The starting design is a nanobody that lies against a bacterial flavoprotein domain-containing protein, mainly through its CDR3 loop. All structures and binding outcomes here are computed predictions, and none is measured.

Target: MFDILVLLPCTGNTIAKLANGITDTPALMAAKAHLRNNRPLLISLSTNDALGMNMKNIGILMNTKHIFFIPFAQDNPGKKPNSMISHTELLIPSIEAALEGRQIQPVIGGAPCVE

Starting nanobody: DVQLVESGGGLVHPGGSLRLSCAASGRGFSTLNMGWFRQAPGKDREFVAAIDPSGGTTYYADSVQGRFTISRDNDKNSVYLQMNSLKPEDTAVYYCAAWQFVPLEGMLLVKVYWGRGTQVTVSS

Modelled complex:
């Protein structure tokens, strides 16, 4: 029995499917089952359209009980203005927070994503 | 299954030091992420520190950064928390924890093991 499920990486397609209740992959089926059992689901966002078409879907997921995010930020605002990726170095602290039922903060712009 | 046993807690004056130890039983210790959490009376359990399986990456809560050091000895199946410059607000039960990751396509499944805790009291 597993305490938390992490979608890593969680692509734009997976985000859209999850937000709209589509469960056509093993990861999405596992996520639905995990949430049905009131267990935390942690999302490691990685998508080129986070600030584009997927912003709506990210908003749905951020407002969903038991769904938490590893902090994320724009990775290349100059060349990829809609792209966001997670600070994967924060995986362990994010798991700790999710196990407490808490969203680690700040969720956007967390740890530096560039040196 | 992994069993975790903490030791090294006690009573110490402000500014003092303690070293907590956590012994893990079973195979596979070297593949586990390890960490320390604490819970003061009437408060939620909070993260203190974590260390990856190799020992090369460590994480600390802001409240303990620079004062606490997490380390591990994979030959002894043990993790340690060196606590320096202790303050009364560090008073809590300290729990050892381990994370087992099971990778699958597009996801990580996480299993968490908890120790029973050891009391640390910082007081004049």

Residues are numbered sequentially along each chain, not by an antibody scheme. CDR3 runs alongside a target strand, with backbone hydrogen bonds from binder Gly106 to target Leu8, Leu108 to Val6, Val110 to Asp3 and Ile4, and Val112 to Asp3. Binder Met107 rests on target Leu5, Ala27 and Ala30, while binder Val102 and Leu109 cover target Phe2. A target helix bearing Ile92, Ile95, Glu96 and Leu99 meets binder Trp99, Phe101, Val110 and Val112, along with framework residues Phe37 and Phe47. This design is the first baseline, replaced only when a variant is favored over it.

## Step 1: V102I and L109V

The calculation is indifferent to V102I with L109V, so the baseline stays. Both CDR3 positions give up their packing on target Phe2, and the shorter Val109 only grazes target Ile4 and Leu5. Either covering Phe2 matters little here, or new packing of binder Trp99 on target Glu96 compensates.

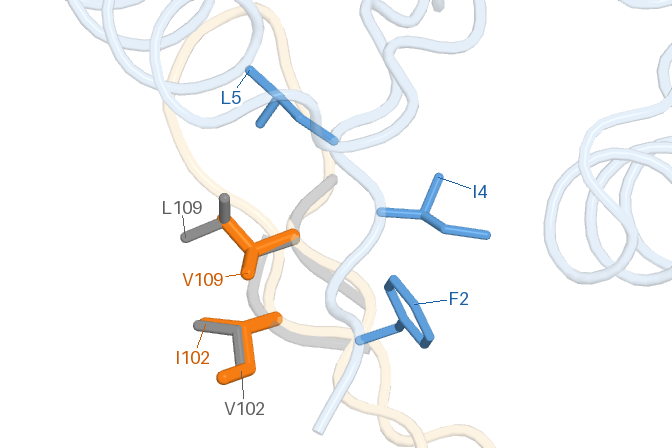
L109V and V102I beside target Phe2, Ile4 and Leu5, with old side chains gray, new ones orange and target residues blue. Dashes in these pictures mark polar contacts in a single prediction; the text counts only contacts that most of the models share.

## Step 2: Y59S and G106S

Y59S with G106S is neither favored nor disfavored, and is not kept. In CDR2, neither Tyr59 nor its replacement holds a steady target contact. Binder Ser106 preserves the backbone bond to target Leu8, so that bond does not require glycine.

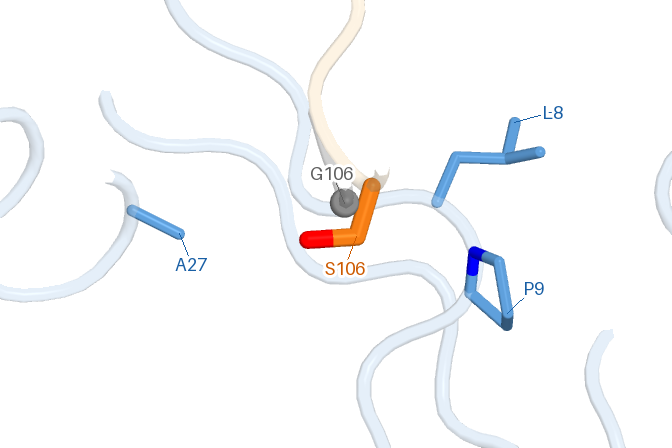
G106S near target Leu8, Pro9 and Ala27.

## Step 3: G106D and L108V

Together, G106D and L108V are disfavored by the calculation. The original residues pair with target Leu8 and Val6, whereas the variant cannot be placed with confidence. A charge beside a nonpolar strand or a shorter side chain over Val6 could be responsible.

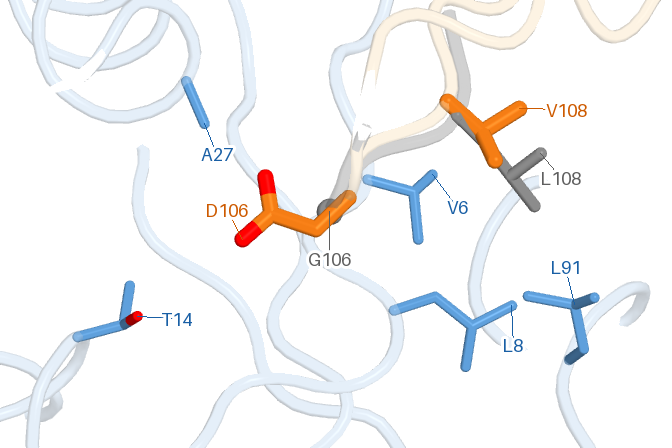
L108V and G106D with target Val6, Leu8, Ala27 and Leu91.

## Step 4: L108T

L108T alone is disfavored. Binder Leu108 packs against target Val6, but with threonine no reliable arrangement emerges. Because threonine offers the same backbone groups, the likely fault is its smaller, more polar side chain on a hydrophobic patch.

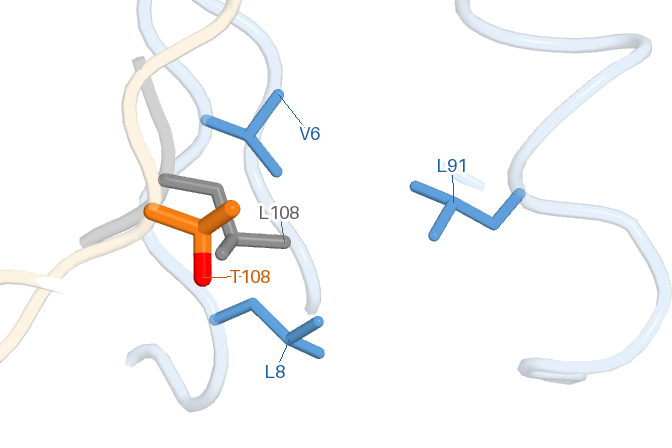
L108T beside target Val6, Leu8 and Leu91.

## Step 5: F101W and M107L

The calculation disfavors F101W combined with M107L. In the baseline, Phe101 lies on target Ile92 and Ile95, and Met107 reaches target Leu5, Ala27 and Ala30. The variant's placement is uncertain. The larger indole may crowd the helix, or branched leucine may fit less well than flexible methionine.

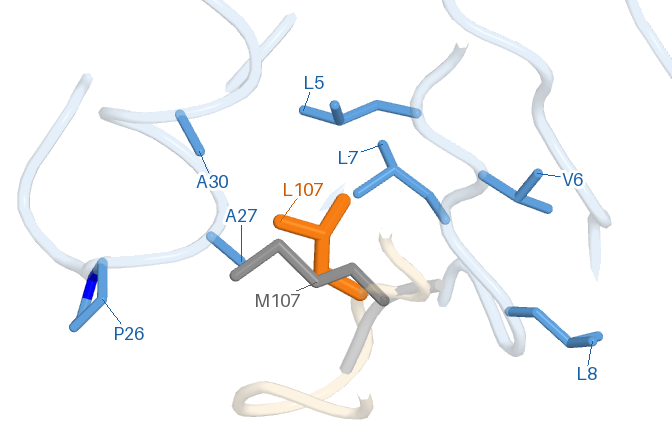
M107L among target Leu5, Pro26, Ala27 and Ala30.

## Step 6: L109Q and V112H

L109Q with V112H is favored, and both substitutions enter the baseline. Binder Gln109 stays on target Phe2 but releases Leu5. Binder His112 keeps the backbone bond to target Asp3 and trades valine's packing on Asp3 and Leu99 for a hydrogen bond to target Glu96, to which binder Trp99 now also bonds. Histidine plausibly suits these acidic neighbors, although this step cannot divide the credit.

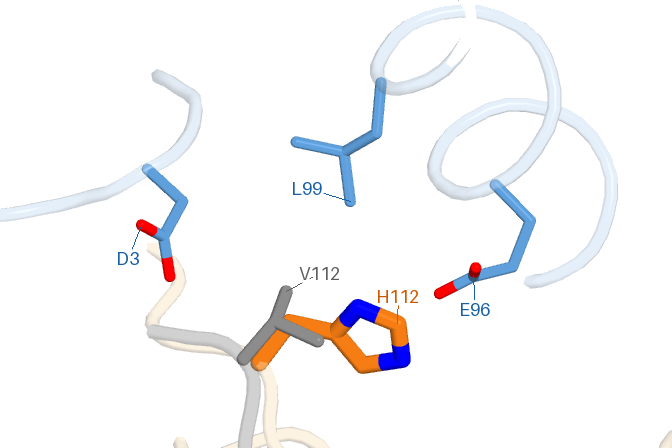
V112H with target Asp3, Glu96 and Leu99.

## Step 7: A50M and Q109E

The pair A50M and Q109E is strongly disfavored. Beforehand, binder Ala50 just brushes target Ile92 and Gln109 rests on target Phe2; afterwards there is no dependable model of the complex. Methionine may overfill the space at CDR2, or glutamate may be costly to desolvate against an aromatic ring.

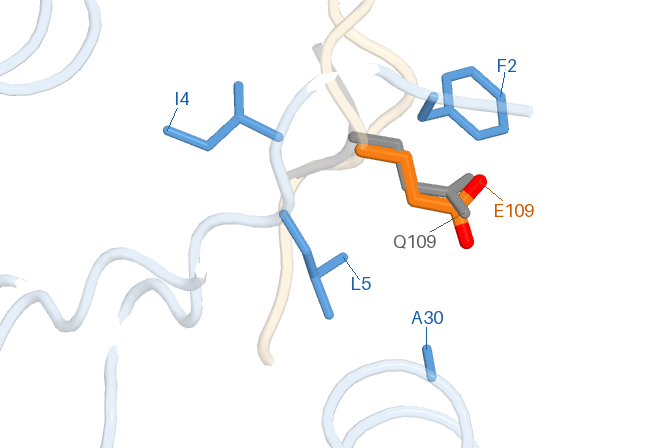
Q109E near target Phe2, Ile4, Leu5 and Ala30.

## Step 8: F101L and G106I

Introducing F101L and G106I gives a heavily disfavored design. Its position is too uncertain to show what becomes of Phe101's contact with the target helix or Gly106's bond to target Leu8. Branched isoleucine might constrain the loop, but the loss of the aromatic ring is not tested separately.

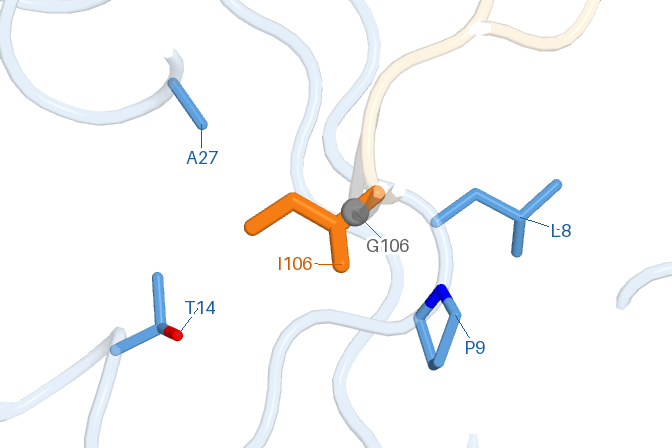
G106I beside target Leu8, Pro9, Thr14 and Ala27.

## Step 9: W99I

The calculation strongly favors W99I, which joins the baseline. Binder Trp99 packs against target Ile92 and Glu96 and hydrogen-bonds to the latter, while Ile99 only skims Glu96. Meanwhile, framework Phe47 gains a backbone hydrogen bond to target Glu100. The local losses do not explain the gain; removing a bulky ring may let the nanobody settle better against the helix.

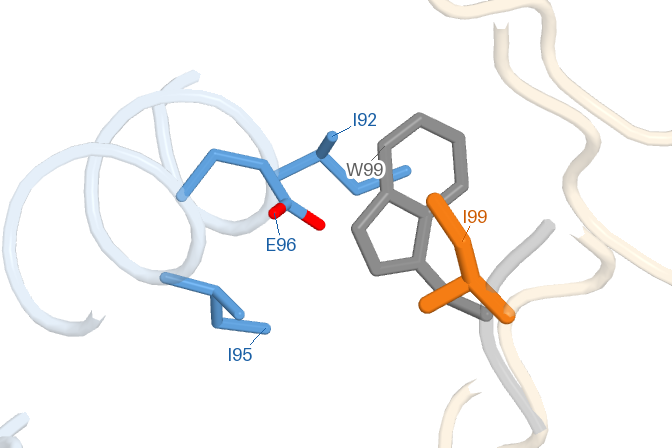
W99I facing target Ile92, Ile95 and Glu96.

## Step 10: L108N and Q109Y

L108N with Q109Y is disfavored by a wide margin. Binder Asn108 retains the backbone bond to target Val6, and Tyr109 reaches target Leu5 as well as Phe2, but the framework bond to target Glu100 disappears. A polar amide at 108 would be a poor match for this hydrophobic patch, as threonine appears to be, though tyrosine may share the blame.

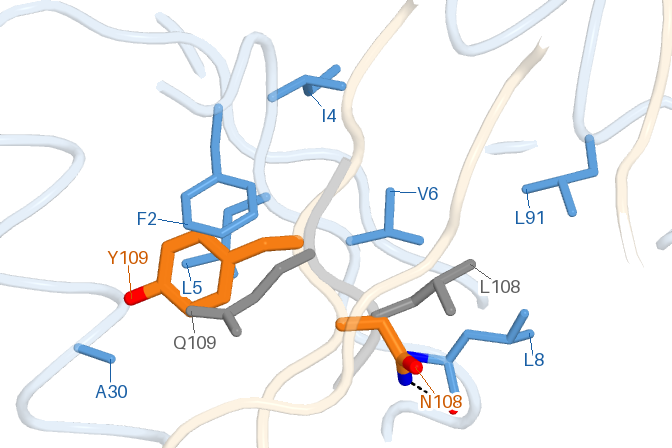
L108N and Q109Y with target Phe2, Leu5, Val6 and Leu8.

## Step 11: V110W

On its own, V110W is sharply disfavored. Binder Val110 bonds to the backbone of target Asp3 and Ile4 while its side chain sits against Ile4 and Ile95, bridging strand and helix. Tryptophan leaves the complex without a trustworthy geometry, probably because it is too large for that space.

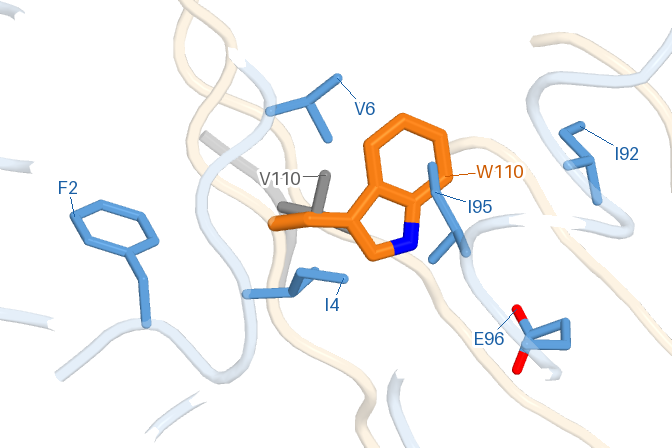
V110W among target Ile4, Val6, Ile92 and Ile95.

## Step 12: Y59E and Q109L

The calculation strongly disfavors Y59E with Q109L. In this baseline, binder Tyr59 covers target Ile92 and Pro93, and glutamate keeps only Pro93. Binder Leu109 adds target Leu5 to its contact with Phe2. Suspicion falls more on Glu59, which sheds packing and brings negative charge toward an acidic helix, but its effect is not isolated.

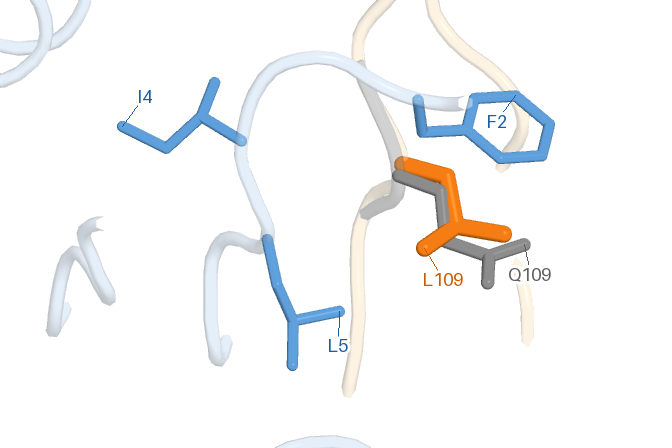
Q109L beside target Phe2, Ile4 and Leu5.

## Step 13: G106N and K111T

G106N with K111T leaves the prediction essentially unchanged, and the baseline stands. Binder Asn106 maintains the backbone bond to target Leu8. Binder Thr111 loses lysine's hydrogen bond to the target Met1 backbone, and binder Val102 leaves target Phe2, suggesting that both contacts are dispensable.

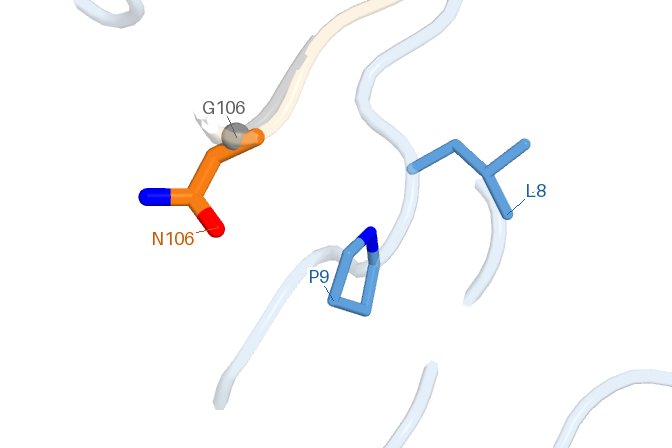
G106N next to target Leu8 and Pro9.

## Step 14: V102R and H112V

Combining V102R and H112V is heavily disfavored. Binder Arg102 lies on target Phe2 as valine does. Binder Val112 regains packing on target Leu99 but cannot make the side-chain hydrogen bonds that His112 now forms with target Asp3 and Glu96. Their loss is a plausible cause, and a new salt bridge from binder Lys111 to target Asp3 does not rescue the design.

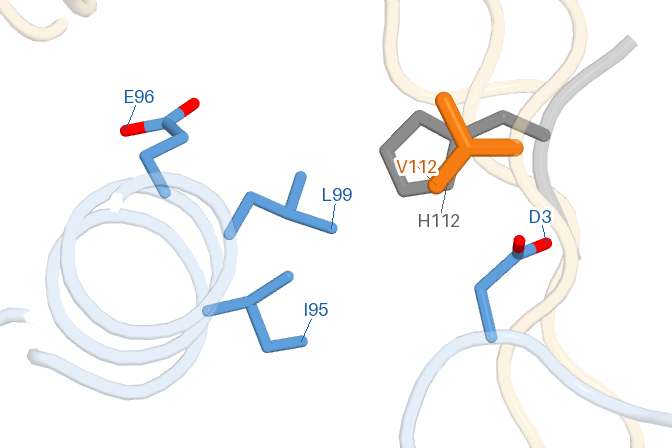
H112V with target Asp3, Ile95, Glu96 and Leu99.

## Step 15: F101L and L108I

F101L with L108I is favored by the calculation, and both are carried forward. Binder Leu101 keeps target Ile92 but gives up Leu91 and Ile95. Binder Ile108 holds the backbone bond to target Val6 and adds side-chain packing on Val6 and Leu8. A better hydrophobic fit on the strand may outweigh reduced contact with the helix, although either substitution could contribute.

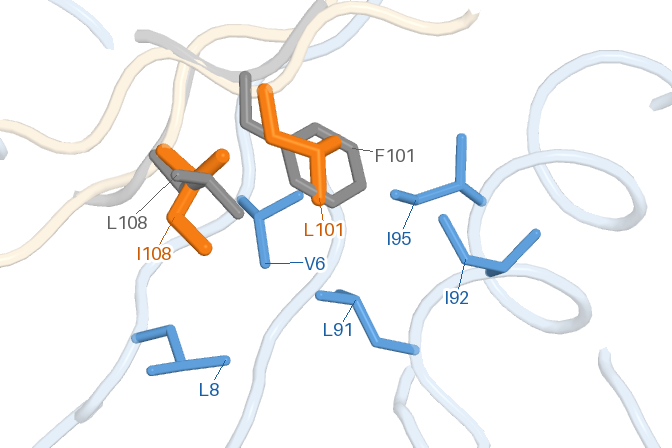
L108I and F101L against target Val6, Leu8, Leu91, Ile92 and Ile95.

## Step 16: G106D and H112S

The variant with G106D and H112S is strongly disfavored. Both positions keep their backbone bonds, and binder Ser112 still hydrogen-bonds to target Asp3, but it no longer reaches target Glu96. Binder Leu101 and Ile108 also lose packing on target Ile92 and Leu8, respectively. Serine may be too short to span the two acids, though Asp106, also present in step 3, remains suspect.

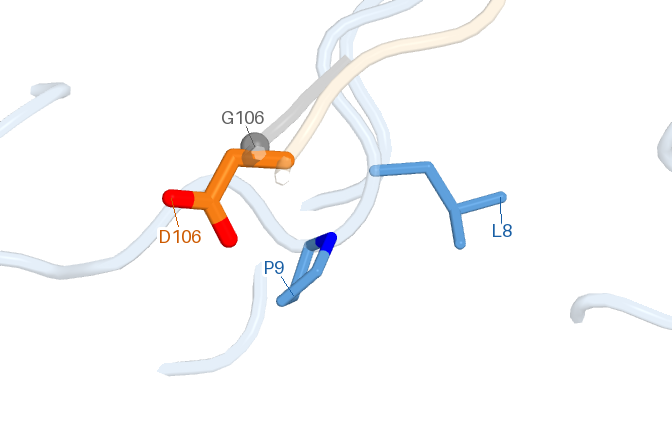
G106D near target Leu8 and Pro9.

## Step 17: D52S and Q109L

D52S with Q109L makes no appreciable difference and is not adopted. Binder position 52 has no lasting target contact with either residue, and Leu109 rests on target Phe2 as glutamine does. This tolerance points indirectly to V112H as the source of the gain in step 6, and to Y59E for the loss in step 12.

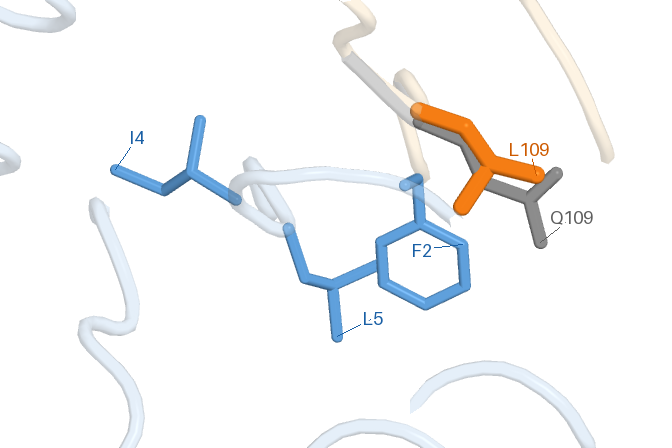
Q109L with target Phe2, Ile4 and Leu5.

## Step 18: E105T and H112R

The calculation disfavors E105T with H112R by a large margin. Binder position 105 only grazes target Ala27 before and after. Binder Arg112 forms a salt bridge with target Glu96 and touches target Leu99, but loses histidine's side-chain bond to Asp3, while binder Leu101 leaves target Ile92. Charge pairing with one acid seems a poor replacement for engaging both, though Thr105 may play a part.

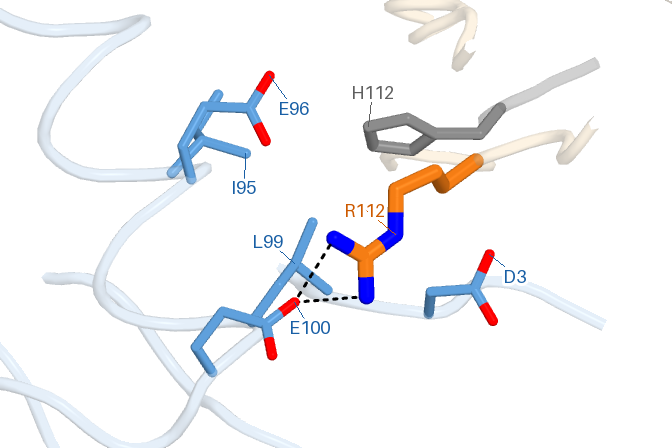
H112R among target Asp3, Glu96, Leu99 and Glu100.

## The resulting design and the target's preferences

The best design is that of step 15, carrying W99I, F101L, L108I, L109Q and V112H. It is strongly favored over the start, and its interface is predicted with confidence.

Final nanobody: DVQLVESGGGLVHPGGSLRLSCAASGRGFSTLNMGWFRQAPGKDREFVAAIDPSGGTTYYADSVQGRFTISRDNDKNSVYLQMNSLKPEDTAVYYCAAIQLVPLEGMIQVKHYWGRGTQVTVSS

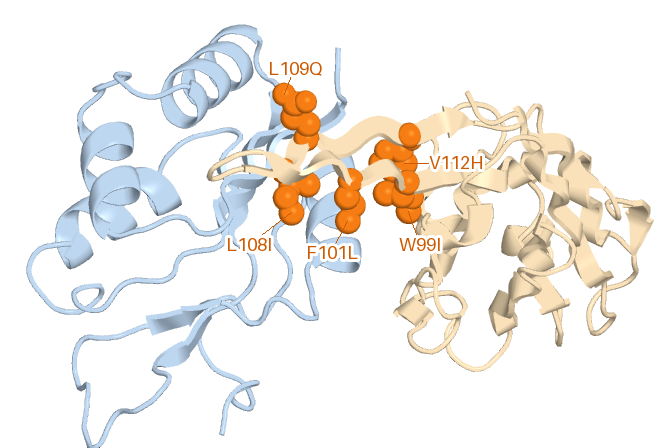
The final complex, with the target pale blue, the binder pale orange and side chains that differ from the start as orange spheres.

The predictions favor a CDR3 that pairs with the target backbone from Asp3 to Leu8 through binder positions 106, 108, 110 and 112. They prefer a hydrophobic isoleucine or leucine at 108, a compact valine at 110, and histidine at 112, where it links target Asp3 and Glu96. Binder Met107 covers target Leu5 and Ala27, though it is never varied alone. Position 109 accepts glutamine or leucine against target Phe2, and 106 accepts glycine, serine or asparagine.

Along the target helix, the favored design surrounds Ile92 with binder Asn33, Tyr59, Ile99 and Leu101, and sets framework Phe37 and Phe47 against target Glu96. The clearest things to avoid are tryptophan at binder positions 99 and 110 and a small polar residue at 108. Paired substitutions also caution, less directly, against acidic residues at 59, 106 and 109, isoleucine at 106, and replacing His112 with a side chain that cannot hydrogen-bond to both target acids.